The starting design is a 69-residue minibinder modelled against repressor protein C2 from Gammaproteobacteria.

Target sequence: MFSEVDKWVDTSLKVGDNSFALEVKGDSMTNPNGLPTIPEGATVIVDPDAEPRHGKIVIARLDGTNEATVKKLVIDGPQKFLVPLNPRYPNIPINGNCLIIGVVKGVQYEL

Starting binder: GPLTAEEEAERIAEAVRERYPELEDVTGSVDANGNIVVENRNFRRTVPYLEPSDDVSPMISSFLLRPSQ

Modelled complex:
């Protein structure tokens, strides 16, 4: 499979110099109960230099792979979790199994 | 299968050259940490190498080429 290299993305958001874009696949961030929601096909604008804080949407690279996931970061005392906005998917405890590589600063998609 | 980081870096550089033929000497490379670097004399941007997954897929963005503010 190849990425959609002919599809160029632009944004008016002010983001750090090393910011990048990803297309969302699947429905793990599709919130059946309302907002916030990030539907399949949306573009997320990611700033790798932004500080990941509780409640932010983050990109995490899974350890031992070049694959990433988009989830909400939940910090509960000493515990951290990657939480899908779709409750049909499981929460993922963060315990050295992944690295947060950026914070989502914006979501855009076209009709 | 998926492109290697080096192949992806070159593919991005080729896409940038095709889209912006006025930019001279655009190169794509991979740094010591495995990140993709796209640069010429006037800009340098470092982005992670990622393969498509069930959750996200990489895209090429025009805002990589904007001057810093």
């Amino acid at each position: 499979m190849f990425s959609e290299v002919d599809k160029w993305v632009d944004t008016s958001l002010k983001v750090g110099d090393n910011s990048f874009a990803l297309e969302v696949k699947g429905d793990s961030m599709t919130n059946p109960n309302g907002l916030p929601t990030i539907p399949e096909g949306a573009t997320v604008i990611v700033d790798p230099d932004a500080e990941p804080r509780h409640g932010k949407i983050v990109i995490a690279r899974l350890d031992g792979t070049n694959e990433a996931t988009v989830k909400k970061l939940v910090i509960d005392g000493p515990q951290k979790f990657l939480v899908p906005l779709n409750p049909r998917y499981p929460n993922i405890p963060i315990n050295g199994n992944c690295l947060i590589i950026g914070v989502v600063k914006g979501v855009q998609y076209e009709l | 299968g998926p492109l290697t980081a080096e192949e992806e870096a070159e593919r991005i550089a080729e896409a940038v050259r095709e889209r912006y033929p006025e930019l001279e000497d655009v190169t794509g490379s991979v740094d010591a940490n495995g990140n993709i670097v796209v640069e010429n004399r006037n800009f340098r941007r470092t982005v992670p190498y990622l393969e498509p997954s069930d959750d996200v897929s990489p895209m090429i963005s025009s805002f990589l080429l904007r001057p810093s503010q």

Binder residues 45 to 68 run along the target. L50 and V56 meet a nonpolar patch around target L22, while S57 and M59 pair backbones with the same target strand. F63 lies near target F20, and the binder's first helix reaches target V5 and W8. All structures and binding effects here are computed, with none measured in the laboratory. Each mutant is made from, and compared with, the best design so far, called the baseline.

## Mutant 1

What do T46->V and S57->E do? The mutant ranks worse. Binder position 46 loses its backbone hydrogen bond to target N18. E57 keeps the backbone pairing with target E23 and gains a salt bridge to target K25, but its carboxylate also sits near that of E23. Repulsion may offset the new attraction.

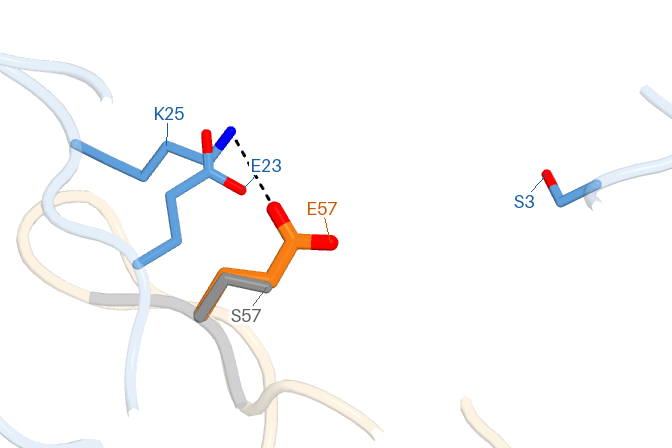
S57->E near target E23 and K25, with the old side chain gray, the new one orange and target residues blue. In every panel, a dashed line is a polar contact in that particular model; only those that persist from model to model count as bonds in the text.

## Mutant 2

How do R19->E and R66->M fare? Predicted binding is reduced. E19 rests against target W8, as the arginine did. M66 cannot replace arginine's hydrogen bond to the backbone of target T11 and finds no lasting contact, a plausible source of the loss.

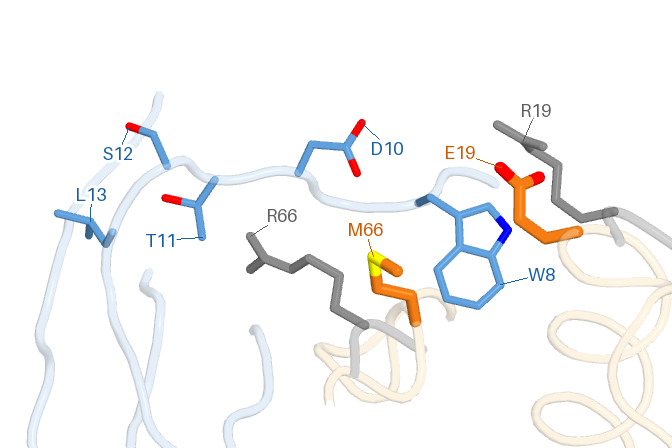
R19->E and R66->M with target W8, D10 and T11.

## Mutant 3

What follows from S53->N and F63->M? Predicted binding is improved, and both mutations enter the baseline. N53 keeps the hydrogen bond to target A68's backbone but leaves target E67. M63 gives up target D10 and A21 while still touching T11, S19, F20 and I45. Binder D55 and R66 gain hydrogen bonds to the backbones of target V70 and L13, respectively. Flexible methionine may let the chain settle better, though the credit belongs to the pair.

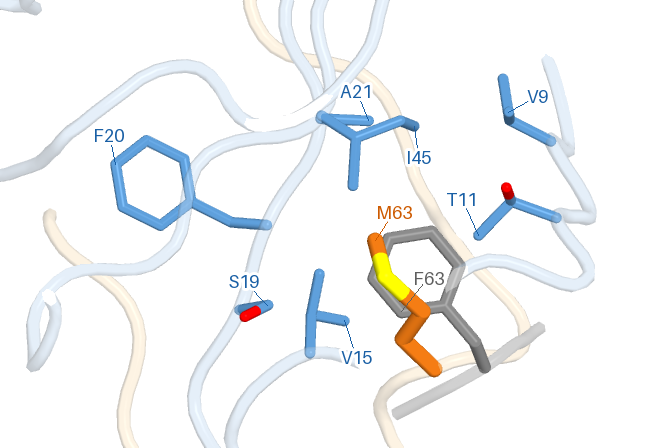
F63->M among target T11, S19, F20 and I45.

## Mutant 4

Where do Y20->H and R44->P leave the design? It ranks far worse, with no reliable placement on the target. In the baseline, Y20 leans on target W8 and R44 only grazes target N18. Proline lacks a backbone NH and may disrupt the binder strand leading into the interface.

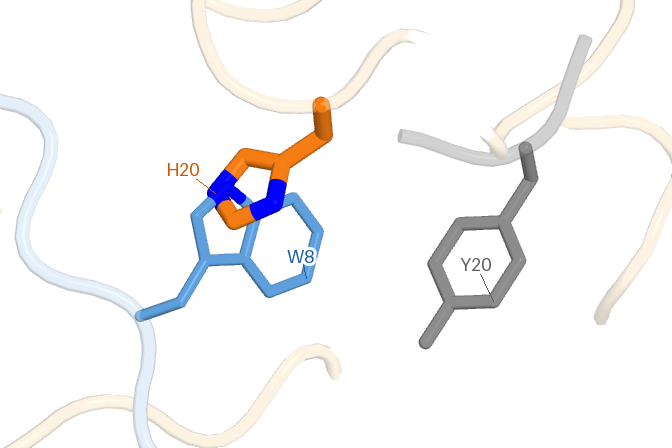
Y20->H beside target W8, with the mutant laid onto the baseline's pose.

## Mutant 5

What is the effect of P48->V and D55->E? The mutant comes out far behind in the prediction. V48 keeps target F20 but loses I101. E55 retains the salt bridge to target K71 and trades a hydrogen bond to V70's backbone for one to S28. Binder T46, V47 and L50 also lose contacts, suggesting that proline's rigidity or aspartate's shorter reach helps hold this stretch in place.

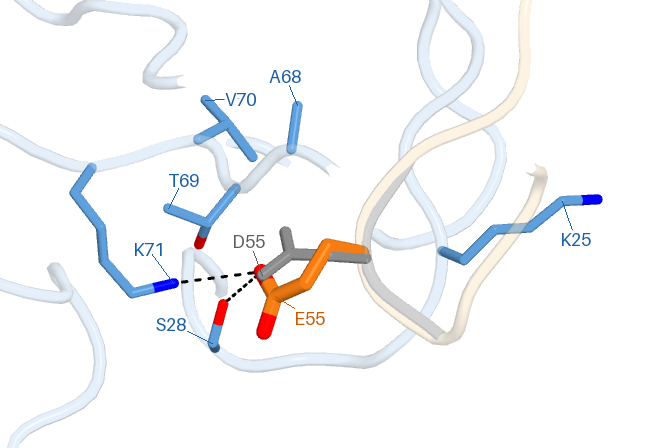
D55->E with target K25, S28, T69, V70 and K71.

## Mutant 6

How does T46->V do alongside M59->Y? It is predicted to bind far worse. V46 keeps its backbone bond to target N18 this time. Y59 hydrogen-bonds to target E23 but loses methionine's contacts with V9, A21, L22 and T43, along with the backbone pairing to A21. The rigid ring probably cannot occupy the space that methionine fills.

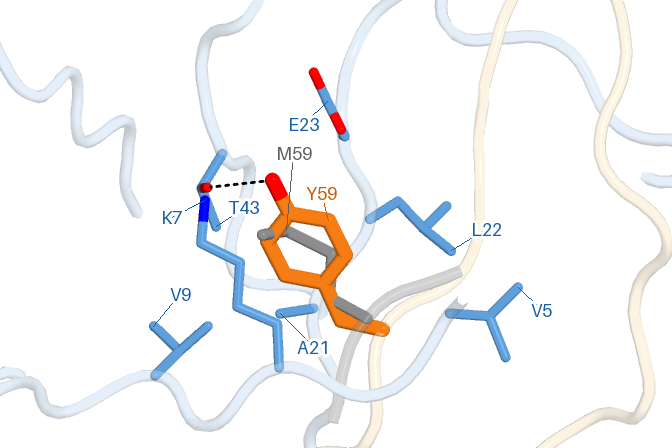
M59->Y near target V9, A21, L22, E23 and T43.

## Mutant 7

What happens with L50->F and S62->M? The mutant ranks far worse. F50 keeps target L22 and A68 and reaches F20, but leaves R61 and I101. M62 still pairs with target V9's backbone, yet loses serine's hydrogen bond to D10. Binder R66 also loses its bonds to the target backbone. Either larger side chain may crowd its site.

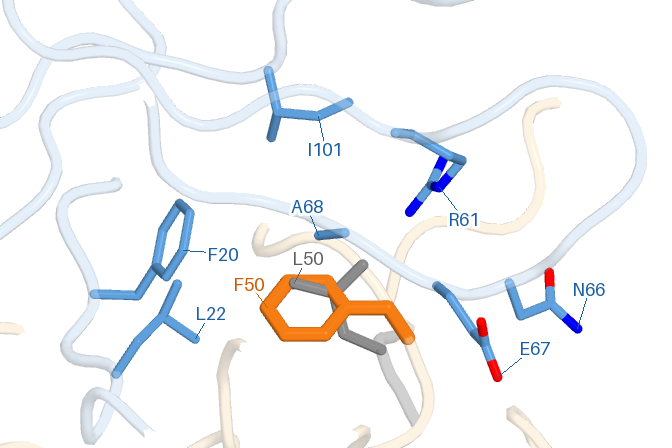
L50->F among target F20, L22, R61, A68 and I101.

## Mutant 8

What comes of R19->D and I60->V? Predicted binding is reduced, and the pose shifts. D19 stays against target W8 and adds a hydrogen bond to it. V60 loses isoleucine's contacts with target D6 and W8 and its backbone pairing with K7 and V9, while binder M59 unpairs from target A21. Valine may be too short to anchor this segment.

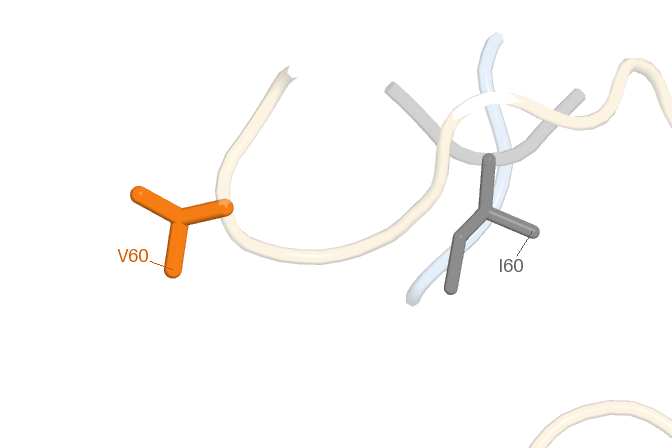
I60->V with the old binder laid onto the new pose, where no target residue is close enough to draw.

## Mutant 9

How do R45->F and L50->G affect the design? It falls far behind in the prediction, and its position on the target becomes uncertain. Phenylalanine cannot make R45's side-chain hydrogen bond to target D17's backbone. Glycine removes the side chain that sits among target L22, R61, A68 and I101. Either loss could undermine the fit.

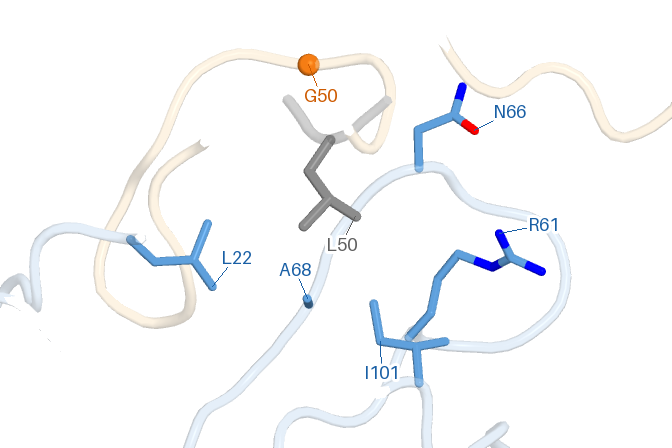
L50->G near target L22, R61, A68 and I101, with the mutant laid onto the baseline's pose.

## Mutant 10

What do R11->F and R66->K change? The mutant is predicted to bind worse. F11 exchanges a salt bridge to target D6 for contact with M1 and S3. K66 keeps the positive charge but loses the hydrogen bonds to the backbones of target T11 and L13. Since methionine also loses contact here, arginine's broad hydrogen-bonding group may matter more than charge alone.

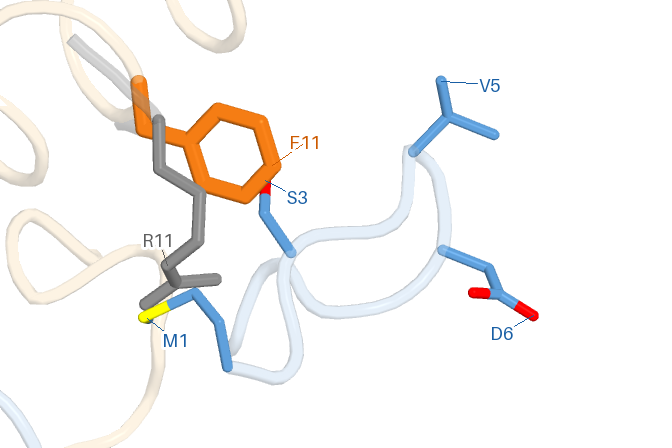
R11->F near target M1, S3 and D6.

## Mutant 11

How does the design respond to V56->S and Q69->Y? It ranks far worse, and the prediction cannot place it dependably. Baseline V56 nestles against target L22, A68 and V70, a nonpolar setting poorly suited to serine. Q69 bonds to target D17 through backbone, which tyrosine could in principle also do, so V56->S is the likelier cause.

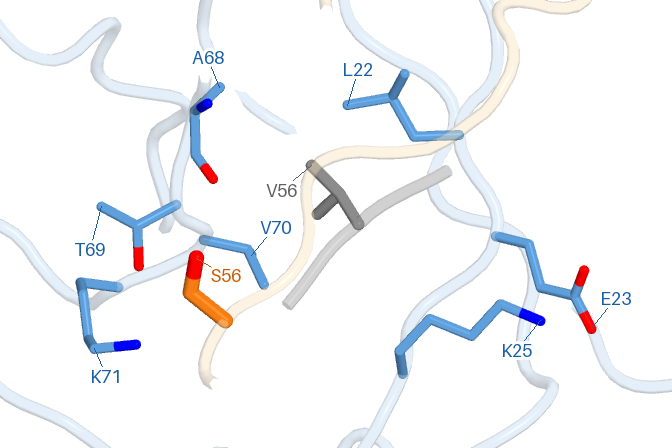
V56->S near target L22, A68 and V70, with the mutant laid onto the baseline's pose.

## Mutant 12

What about I60->L with S61->F? Predicted binding is essentially unchanged, and the baseline stays. L60 keeps target D6, W8 and the backbone pairing with V9, but not with K7. F61 swaps a hydrogen bond to V9's backbone for broad contact with the target, including S19, F20 and I45. Binder M63 meanwhile loses S19 and F20, so the ring seems to take over surface that was already covered.

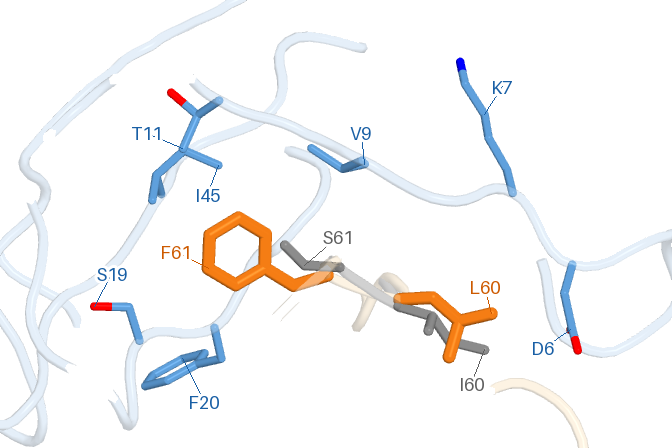
S61->F and I60->L with target D6, V9, S19, F20 and I45.

## Mutant 13

Where do L50->M and D55->P rank? They rank far worse, with no trustworthy binding arrangement. Proline cannot supply D55's salt bridge to target K71 or its side-chain hydrogen bonds, and it may disturb the backbone pairing with target K25. Methionine also reshapes the contact near target L22, so the cause remains unresolved.

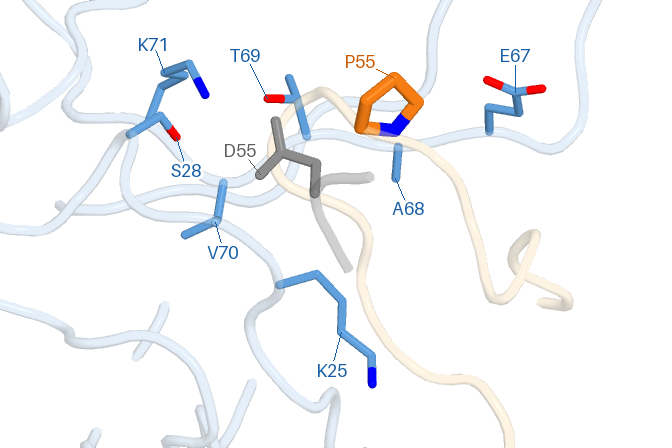
D55->P near target K25, T69, V70 and K71, with the mutant laid onto the baseline's pose.

## Mutant 14

What results from L50->V and M63->H? Predicted binding is reduced. The shorter V50 keeps only target L22. H63 leaves target T11, S19, F20 and I45 and merely brushes V9, while binder R66 loses its bonds to the target backbone. Both sites appear to need more nonpolar reach than these residues offer.

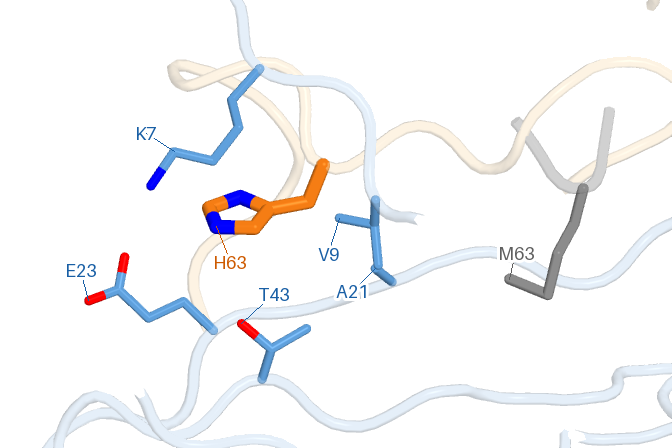
M63->H near target V9 and A21, with the old binder laid onto the new pose.

## Mutant 15

How do Y20->A and I60->L compare with the baseline? They come out ahead in the prediction, and both are carried forward. A20 gives up tyrosine's contact with target W8. L60 keeps target D6, W8 and the pairing with V9, while dropping that with K7. Binder L65 now meets W8 as V16 leaves it. Removing the ring may allow a better arrangement there, but the contacts do not clearly explain the gain, and neither mutation is tested alone.

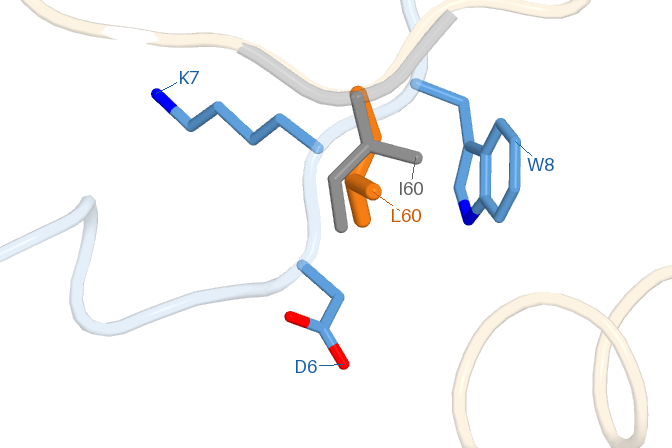
I60->L beside target D6, K7 and W8.

## Mutant 16

What is the outcome of E8->V and M63->F? The mutant is predicted to bind far worse. Binder position 8 has no lasting target contact either way. F63 keeps target T11, S19 and I45 but loses F20, and binder D55 and R66 lose the bonds gained in mutant 3. This fits a preference for methionine, though valine may also weaken the binder's helix.

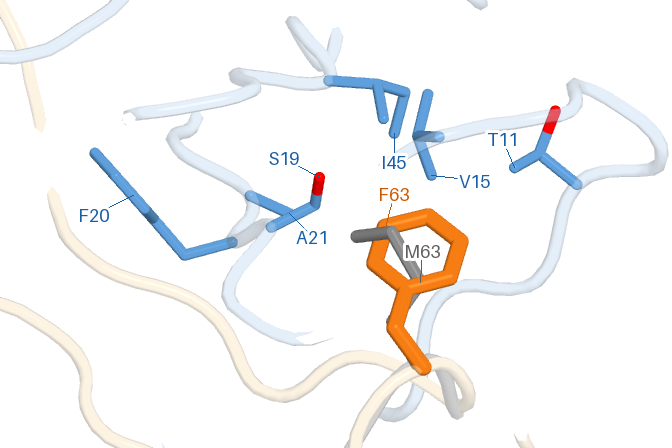
M63->F among target T11, S19, F20 and I45.

## Mutant 17

What do Y49->I and S57->E produce? The mutant ranks far worse, and its docking is uncertain. Isoleucine removes the ring that lies against target N66, and glutamate again brings negative charge to a position beside target E23. Either may contribute, but without dependable contacts this is conjecture.

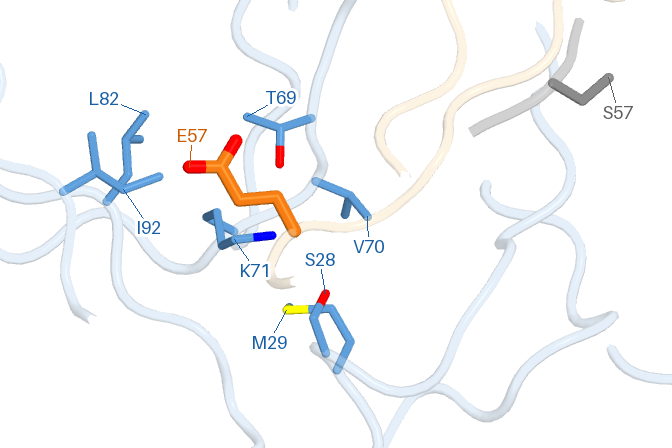
S57->E with target S28, T69, V70 and K71, the mutant laid onto the baseline's pose.

## Mutant 18

How do E8->A and Y49->Q turn out? Predicted binding is greatly reduced. Binder A8, like the glutamate, stays clear of the target. Q49 only skims target R61 and N66, where tyrosine rested firmly on N66, and binder L50 loses target R61. The ring may brace this loop, although an indirect effect of losing E8 is possible.

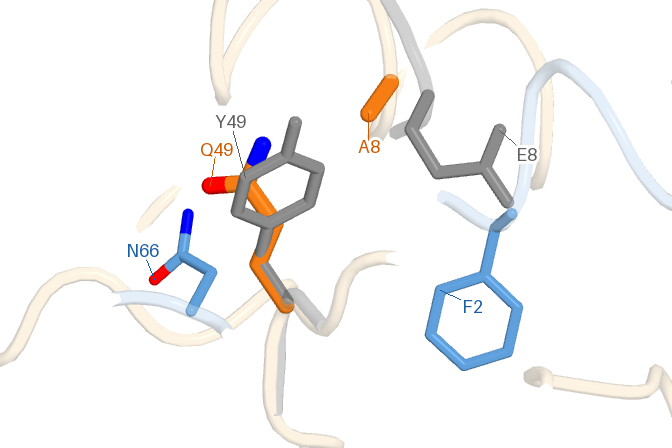
Y49->Q and E8->A with target F2 and N66.

## The resulting design

The best design is mutant 15, carrying Y20->A, S53->N, I60->L and F63->M. It ranks far better than the start, and its interface is predicted with confidence.

Final binder: GPLTAEEEAERIAEAVRERAPELEDVTGSVDANGNIVVENRNFRRTVPYLEPNDDVSPMLSSMLLRPSQ

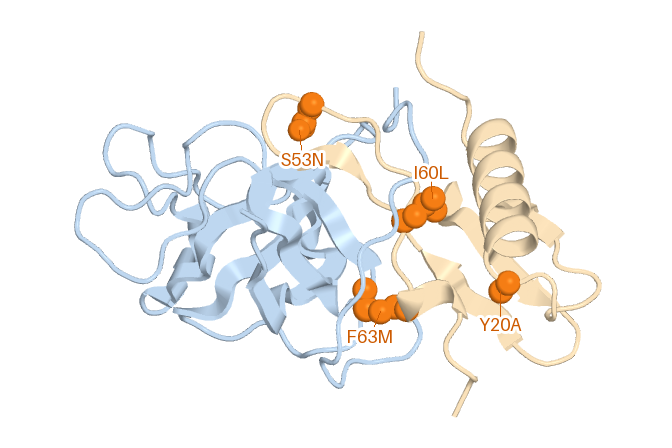
The final complex, with the target pale blue, the binder pale orange and side chains that differ from the start as orange spheres.

The predictions favor an extended binder chain that pairs with the target backbone and sets medium-sized nonpolar side chains along it. Binder L50 and V56 cover the patch around target L22 and A68, and M59 lies by target V9, A21 and T43. L60 meets target W8, and M63 reaches target F20 and I45. P48 and Y49 appear to support the loop near target I101 and N66.

The favored polar contacts are specific: binder D55 with target T69, V70 and K71, S62 with target D10, and R11 with target D6. Binder R45 bonds to target D17's backbone, and R66 to those of target T11 and L13.

Because mutations come in pairs, the cautions are inferences. The predictions disfavor resizing L50, shortening position 60, making position 56 polar, putting rings at 59 or 63, and placing glutamate at 57. They also weigh against proline at 44 or 55 and against replacing Y49 or R66. A new contact offers little when it displaces one already there.